# Fitting a nanobody around a tryptophan on holo-[acyl-carrier-protein] synthase

A loop tryptophan was the landmark of this site on bacterial holo-[acyl-carrier-protein] synthase. Nearby helices supplied leucines and phenylalanines, along with a glutamate and several arginines.

Target: MNVSQPDSRLVLTGLDIVDLTRFRGALQRHPRLRERLFSSEELAYADGRRDPVVHLAARFAAKEAVGKLLGTGVTSWKDICVESRGGAPSVRLLGRAAQRADTLRLGPVALSLSHTATIAMAGAVALILDSKESWEAV

Starting nanobody: QGQLVESGGGLVQPGGSLRLSCADAGDPFYLSILAWYRQAPGKERELVARINLLDSTDYADFVKGRFTISRDNAKSTLYLQMNSLKPEDTAMYYCARWDGDEPGLEYWGQGTRVTVSA

Backbone model:
Amino acid sequence: MNVSQPDSRLVLTGLDIVDLTRFRGALQRHPRLRERLFSSEELAYADGRRDPVVHLAARFAAKEAVGKLLGTGVTSWKDICVESRGGAPSVRLLGRAAQRADTLRLGPVALSLSHTATIAMAGAVALILDSKESWEAV
Amino acid sequence: QGQLVESGGGLVQPGGSLRLSCADAGDPFYLSILAWYRQAPGKERELVARINLLDSTDYADFVKGRFTISRDNAKSTLYLQMNSLKPEDTAMYYCARWDGDEPGLEYWGQGTRVTVSA
């Protein structure tokens, strides 16, 4: 144990829950909201599913969860992109979100998504890495 | 050209309450990401609370259930209800708005001062 470095490995987390009825209503009231919130890749994935709104709500929850993990909230929706390959979702950070992650010296963001008939939710976890990750910064 | 106007600050004793308001005259209010920030003397500006387009809220850890962010879309007004105020809550409080479509484009108010002292 490193007593001179009490937070040498810090775990950051974020969680968000989205009410599906409210989210569905927002999309209906604001037709351009889909393109504002989601990348074309995220839209293509969801539109290939039986109920796209559930998958979009889960991705919205993921963006919010990651924003909380970063400590900034979401500053641009498309700076946090959910990728779905091999069955497990993952997160790609861009722009200000990527810059914030670099400032925090974060490792990869782990993501988990789930839903019921009425709620979509996302949890995000990342570690703050020590100096052995500095080779990528140089 | 700042259209965000904060009000409701003042001097209050520890344990007291204040309600801050922020008038937002601009782009459609319900599409923006809205937040309250504060800046104490000698410190950097820090997030207090934020609210998204679905009225989901997020609070800084130091809030500990004492503050509530809310909005009234019909009036284009953001609120911060502040209860159980402590001397360490003394700061200039700012409302902020981001247009989620244009990263790096943010709008700030002039601020309202909150002073908590015996």

Every structure and binding outcome here came from computation rather than experiment. Numbering is sequential along each chain, not by an antibody scheme. Each mutant was built on and compared with the template, meaning the best design so far.

## The tryptophan loop and the neighbouring helices

The first mutant swapped G to A at position 100 in CDR3, where glycine grazed target R36, T75, S76 and W77. The predicted outcome was essentially unchanged affinity, and the template stayed. Alanine only brushed target S76 and W77, so a methyl group apparently fitted without adding much.

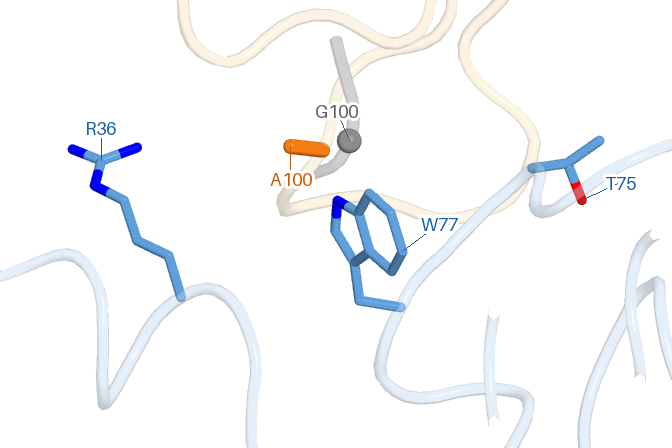
G to A at position 100 near target R36, T75 and W77, with the old side chain gray, the new one orange and target residues blue. The close-ups each come from a single predicted structure, whose polar contacts are dashed; some don't hold up in repeat predictions, and the text doesn't count them.

Next came R to K at position 50 and D to K at position 58, in CDR2. The arginine had formed a salt bridge with target E64 and touched G73, while the aspartate lay against target K68. This form was predicted to perform far worse than the template and could not be placed reliably. Lysine may have been too short at 50 or repelled at 58.

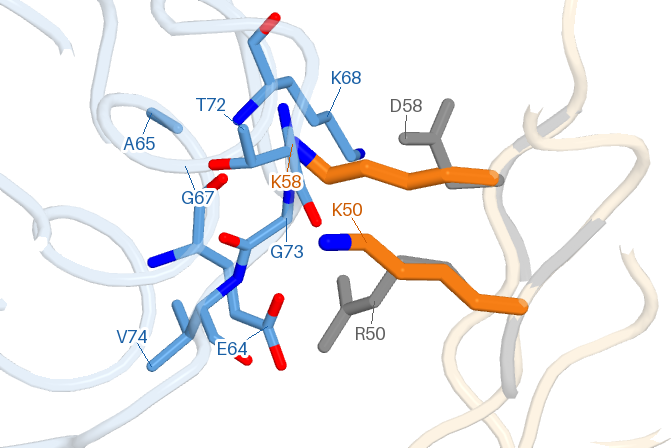
Lysine swaps at 50 and 58, laid onto the template's pose near target E64, K68 and G73.

Another mutant paired L to Y at position 54 in CDR2 with D to W at position 99 in CDR3. The leucine had contacted target F23 and F60 and made a backbone hydrogen bond to R22; the aspartate had paired with target R36. The swaps were predicted to weaken binding greatly. No dependable pose emerged, and either larger ring might have crowded the interface.

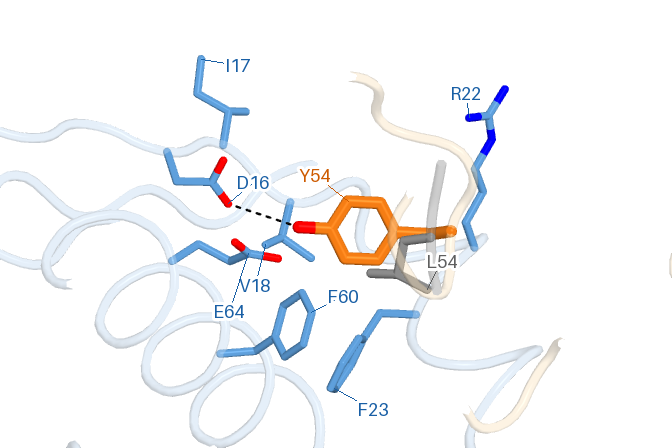
L to Y at position 54 near target R22, F23 and F60.

L to T at position 31 in CDR1 came with N to H at position 52 in CDR2. The leucine had rested on target R36, and the asparagine had hydrogen-bonded to target E64. With both swaps, modelled binding weakened sharply. The pose was uncertain, leaving lost packing and a disturbed hydrogen bond as possible causes.

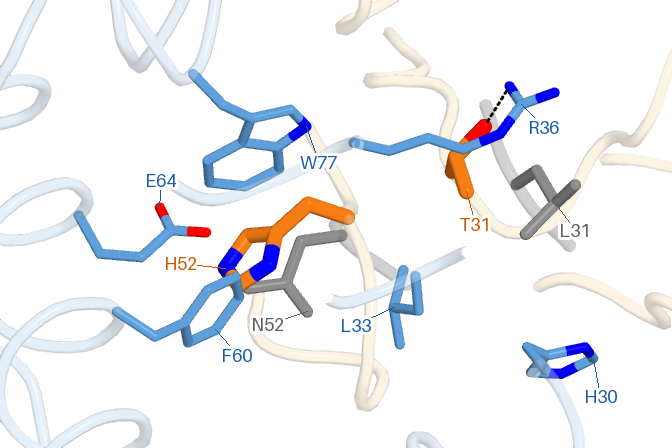
L to T at position 31 and N to H at position 52, near target L33, R36 and E64.

L to Y at position 31 then replaced only that leucine on target R36. Predicted affinity seemed to stay where it was, and leucine was kept. Tyrosine lay against target L33 and R36, suggesting that another large, mostly nonpolar side chain could do the same job.

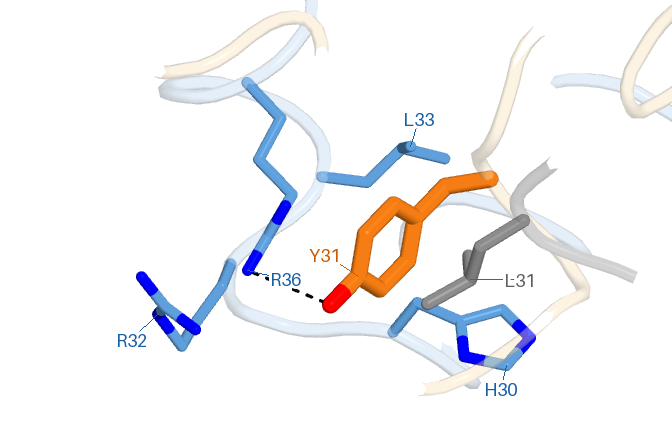
L to Y at position 31 beside target H30, L33 and R36.

R to L at position 50 and G to I at position 100 replaced the partner of target E64 and the glycine skimming the W77 loop. Computed affinity came out behind the template, with no trustworthy pose. Losing the charge pair or adding a branched side chain by the loop could each have been responsible.

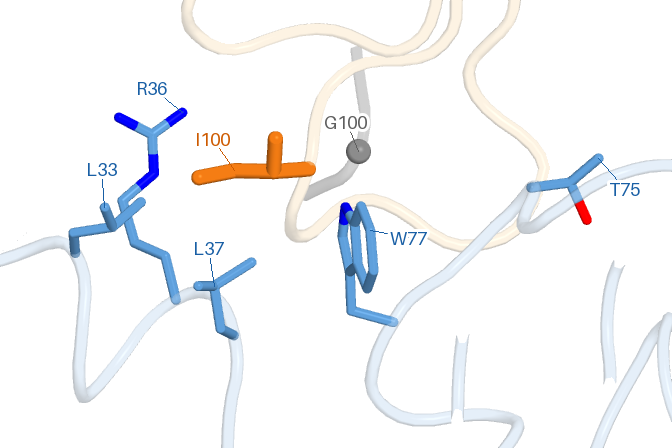
G to I at position 100 near target R36, T75 and W77.

## The hydrophobic patch and its basic rim

Still on the starting design, D to T at position 55 replaced a CDR2 residue salt-bridged to target R22. The prediction was a loss of affinity. Threonine hydrogen-bonded to that arginine, probably a poorer substitute. Binder R50 also lost its contact with target G73, binder L54 its backbone bond to R22, and binder E106 its salt bridge to R96.

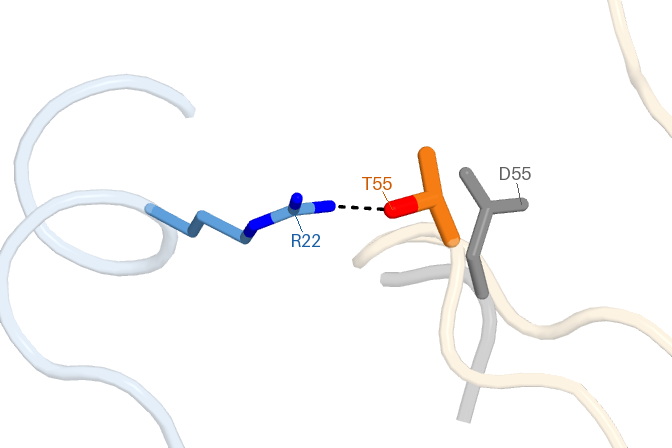
D to T at position 55 beside target R22.

Y to E at position 30 in CDR1 was combined with L to F at position 53 in CDR2. The tyrosine had touched target H30, and the leucine target L33 and F60. This form was predicted to outperform the template and replaced it. Binder E30 formed a salt bridge with target R29, while binder F53 reached target A26, L33, L37, F60 and W77. Fuller coverage of the hydrophobic patch and the new charge pair were both plausible contributors.

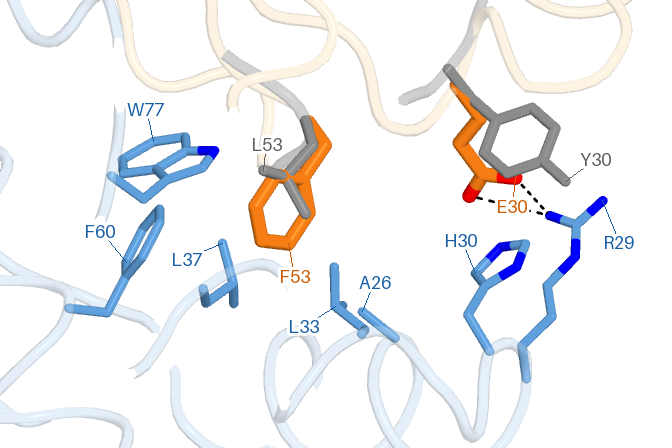
Y to E at position 30 and L to F at position 53, with target R29, L33, L37, F60 and W77.

On that template, I to L at position 33 in CDR1 accompanied D to K at position 58. The isoleucine had contacted target V74 and W77, and the aspartate target K68. The pair was predicted to weaken binding and was dropped. Both new residues kept those neighbours, but binder D99 lost its salt bridge to target R36. Altered branching or two adjacent lysines may have carried the cost.

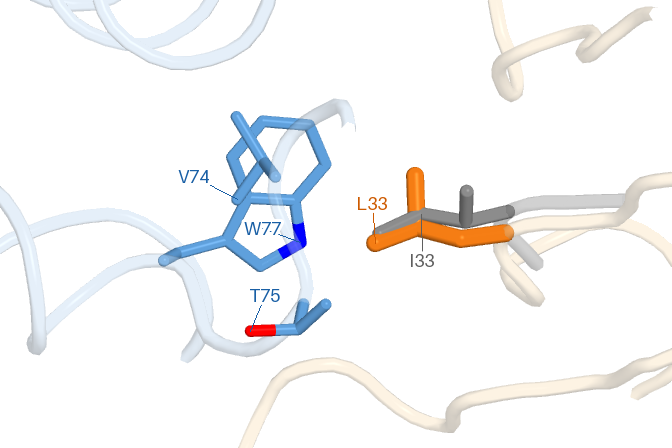
I to L at position 33 by target V74, T75 and W77.

D to W at position 55 and D to W at position 99 removed salt bridges to target R22 and R36 respectively; binder D99 had also made a backbone hydrogen bond to R36. With these swaps, predicted binding held steady, and the template stayed. Each ring lay against its arginine, and binder W99 made a backbone hydrogen bond to target W77, while binder I33 lost touch with V74. Aromatic packing on arginine perhaps offset the missing charge pairs.

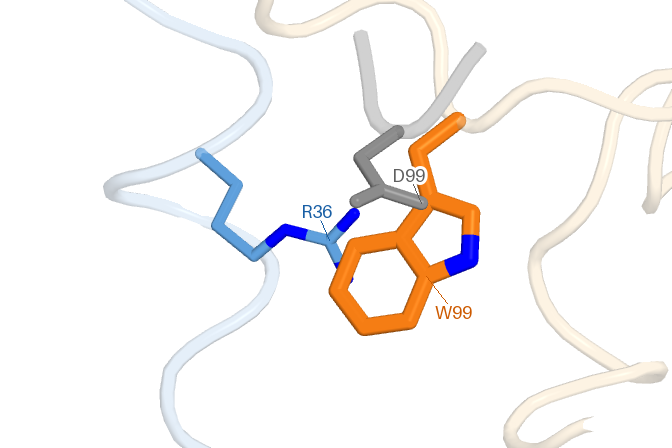
D to W at position 99 beside target R36.

Q replaced L at position 31, where leucine now lay against target H30 and L33. The swap appeared to leave computed affinity lower. Glutamine hydrogen-bonded to target H30 and R36 but gave up L33, and binder F53 lost contact with target W77. The added polar bonds probably did not repay the lost nonpolar packing.

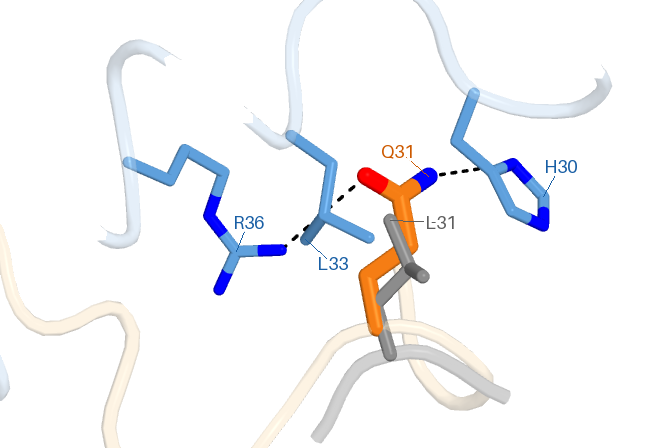
L to Q at position 31 near target H30, L33 and R36.

## Where CDR2 and CDR3 met the target

One mutant combined E to Y at position 30, N to R at position 52 and W to F at position 98 in CDR3. The old residues had respectively paired with target R29, hydrogen-bonded to E64 and rested on T75. Its predicted affinity fell behind the template. The pose shifted: binder Y30 returned to target H30, binder F98 hardly reached T75, and binder R52 pressed against the W77 loop and took over the E64 salt bridge from binder R50. Competition between the arginines may have contributed.

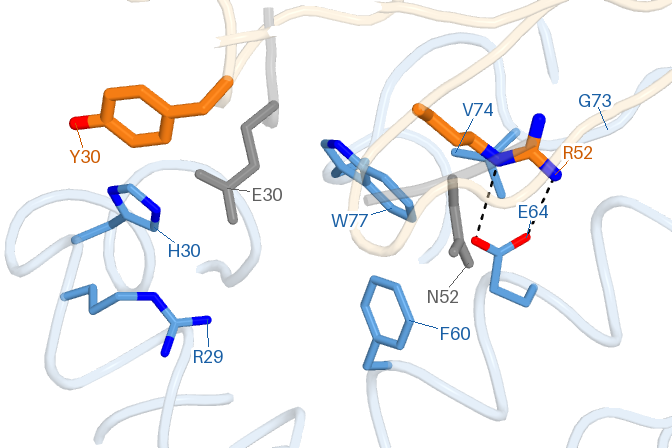
E to Y at position 30 and N to R at position 52, with target R29, H30, E64 and W77.

G to E at position 100 changed a glycine whose backbone, in this template, hydrogen-bonded to that of target W77. The predicted result was reduced affinity. Glutamate touched target R36 and hydrogen-bonded to S76 and the W77 backbone, so the new contacts did not explain the loss. Confining a large, charged side chain may have disfavoured the close backbone pairing.

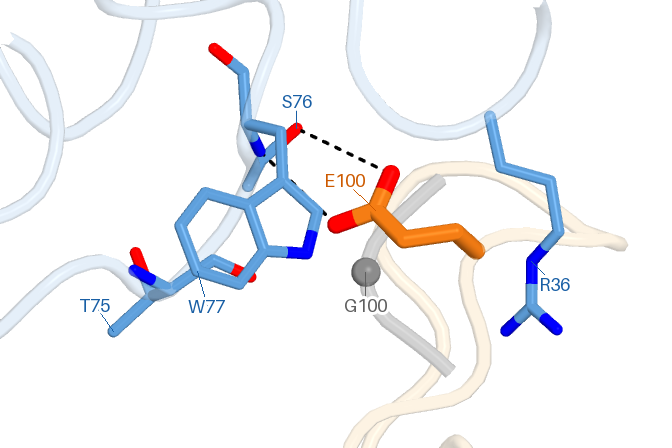
G to E at position 100 among target R36, S76 and W77.

L to Y at position 54 was then tried alone, replacing the leucine nestled against target R22, F23 and F60. This form performed far worse than the template in the predictions and had no reliable pose. The space probably could not accommodate a longer, rigid ring with a polar tip.

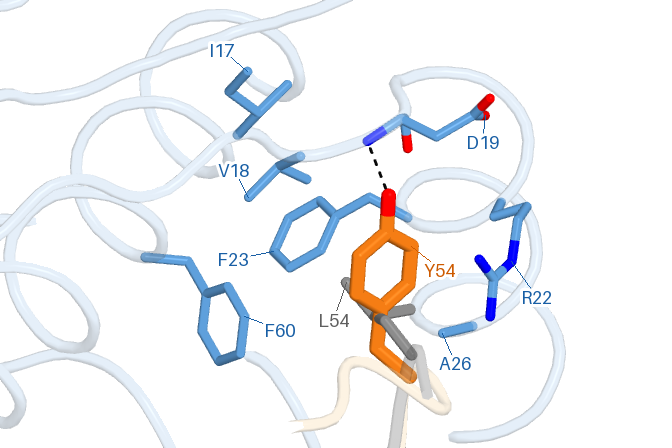
L to Y at position 54 with target V18, R22, F23 and F60.

P to G at position 28 in CDR1 came with D to T at position 58 and E to D at position 106 in CDR3. The proline had grazed target R36, the aspartate had lain against target K68, and the glutamate had paired with target R96. Together the swaps were predicted to strengthen binding, and all entered the template. Binder D106 kept the salt bridge, T58 only brushed the target lysine, G28 made no lasting contact, and D99 lost its salt bridge to target R36. These contacts did not account for the gain.

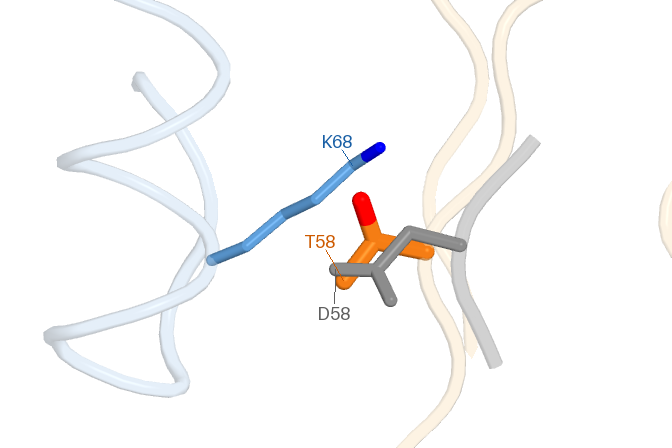
D to T at position 58 beside target K68.

W to F at position 98, now alone, trimmed the ring resting on target T75. With this swap, modelled binding improved, and it was carried forward. Phenylalanine kept that contact, while binder L31 lost touch with target R36. The smaller ring may have fitted more comfortably, a benefit perhaps masked by its companion swaps earlier.

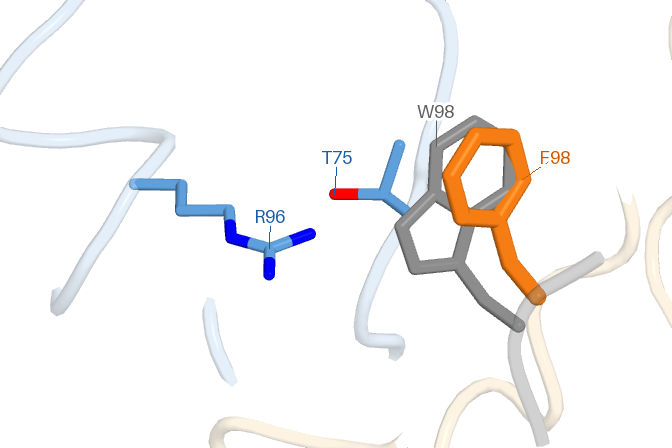
W to F at position 98 near target T75 and R96.

L to D at position 54 was combined with G to Q at position 100 and E to Y at position 102 in CDR3. The leucine had engaged target R22, F23 and F60, the glycine had bonded to the target's W77 backbone, and the glutamate had no regular partner. Predicted affinity came out far behind the template, with no credible pose. A charge against the phenylalanines was a likely liability, though the swaps were not separated.

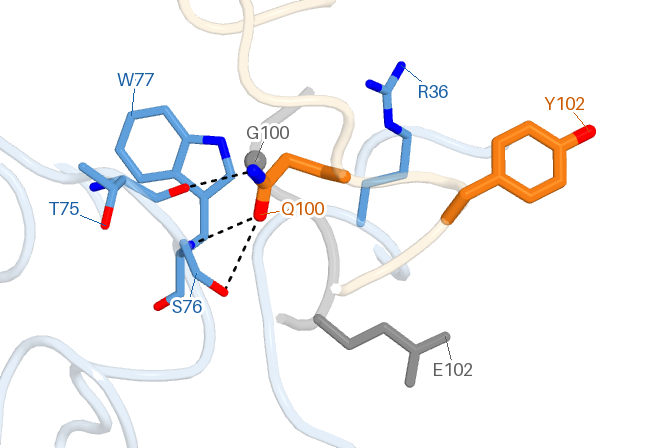
G to Q at position 100 and E to Y at position 102, near target R36, S76 and W77.

## The whole interface

The best design carried P to G at position 28, Y to E at 30, L to F at 53, D to T at 58, W to F at 98 and E to D at 106. It was predicted to bind far better than the start, with a confidently modelled interface.

Final nanobody: QGQLVESGGGLVQPGGSLRLSCADAGDGFELSILAWYRQAPGKERELVARINFLDSTTYADFVKGRFTISRDNAKSTLYLQMNSLKPEDTAMYYCARFDGDEPGLDYWGQGTRVTVSA

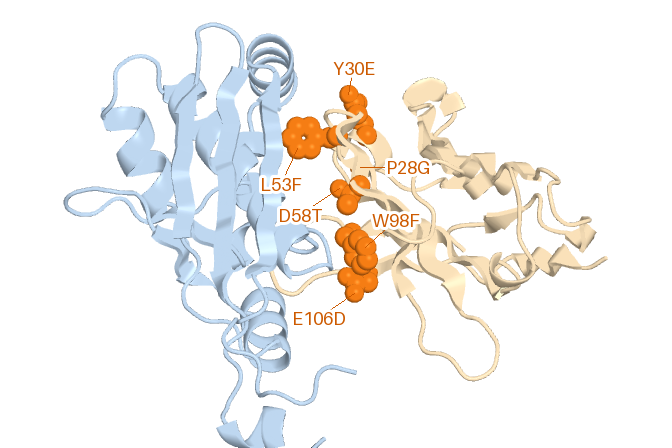
The final complex, with the target pale blue, the binder pale orange and side chains that differ from the start as orange spheres.

The predictions favoured a nonpolar centre: binder F53 across target L33, L37, F60 and W77, binder L54 against target F23 and F60, and binder I33 and F98 on the tryptophan loop. Binder position 31 accepted leucine or tyrosine. Around that centre, they favoured binder R50 and N52 on target E64, binder D55 on target R22, and an acidic residue at 106 facing target R96. CDR3 also held on through backbone hydrogen bonds from positions 99 to 101, with a small residue preferred at 100. Binder E30 was retained, but its salt bridge was absent from the final model.

The clearest things to avoid, judging by single-swap predictions, were tyrosine at 54 above all, then glutamine at 31, threonine at 55 and glutamate at 100. The last three all made hydrogen bonds to the target and still lowered predicted affinity, so a new bond had to be weighed against the packing, charge pair or backbone contact it replaced.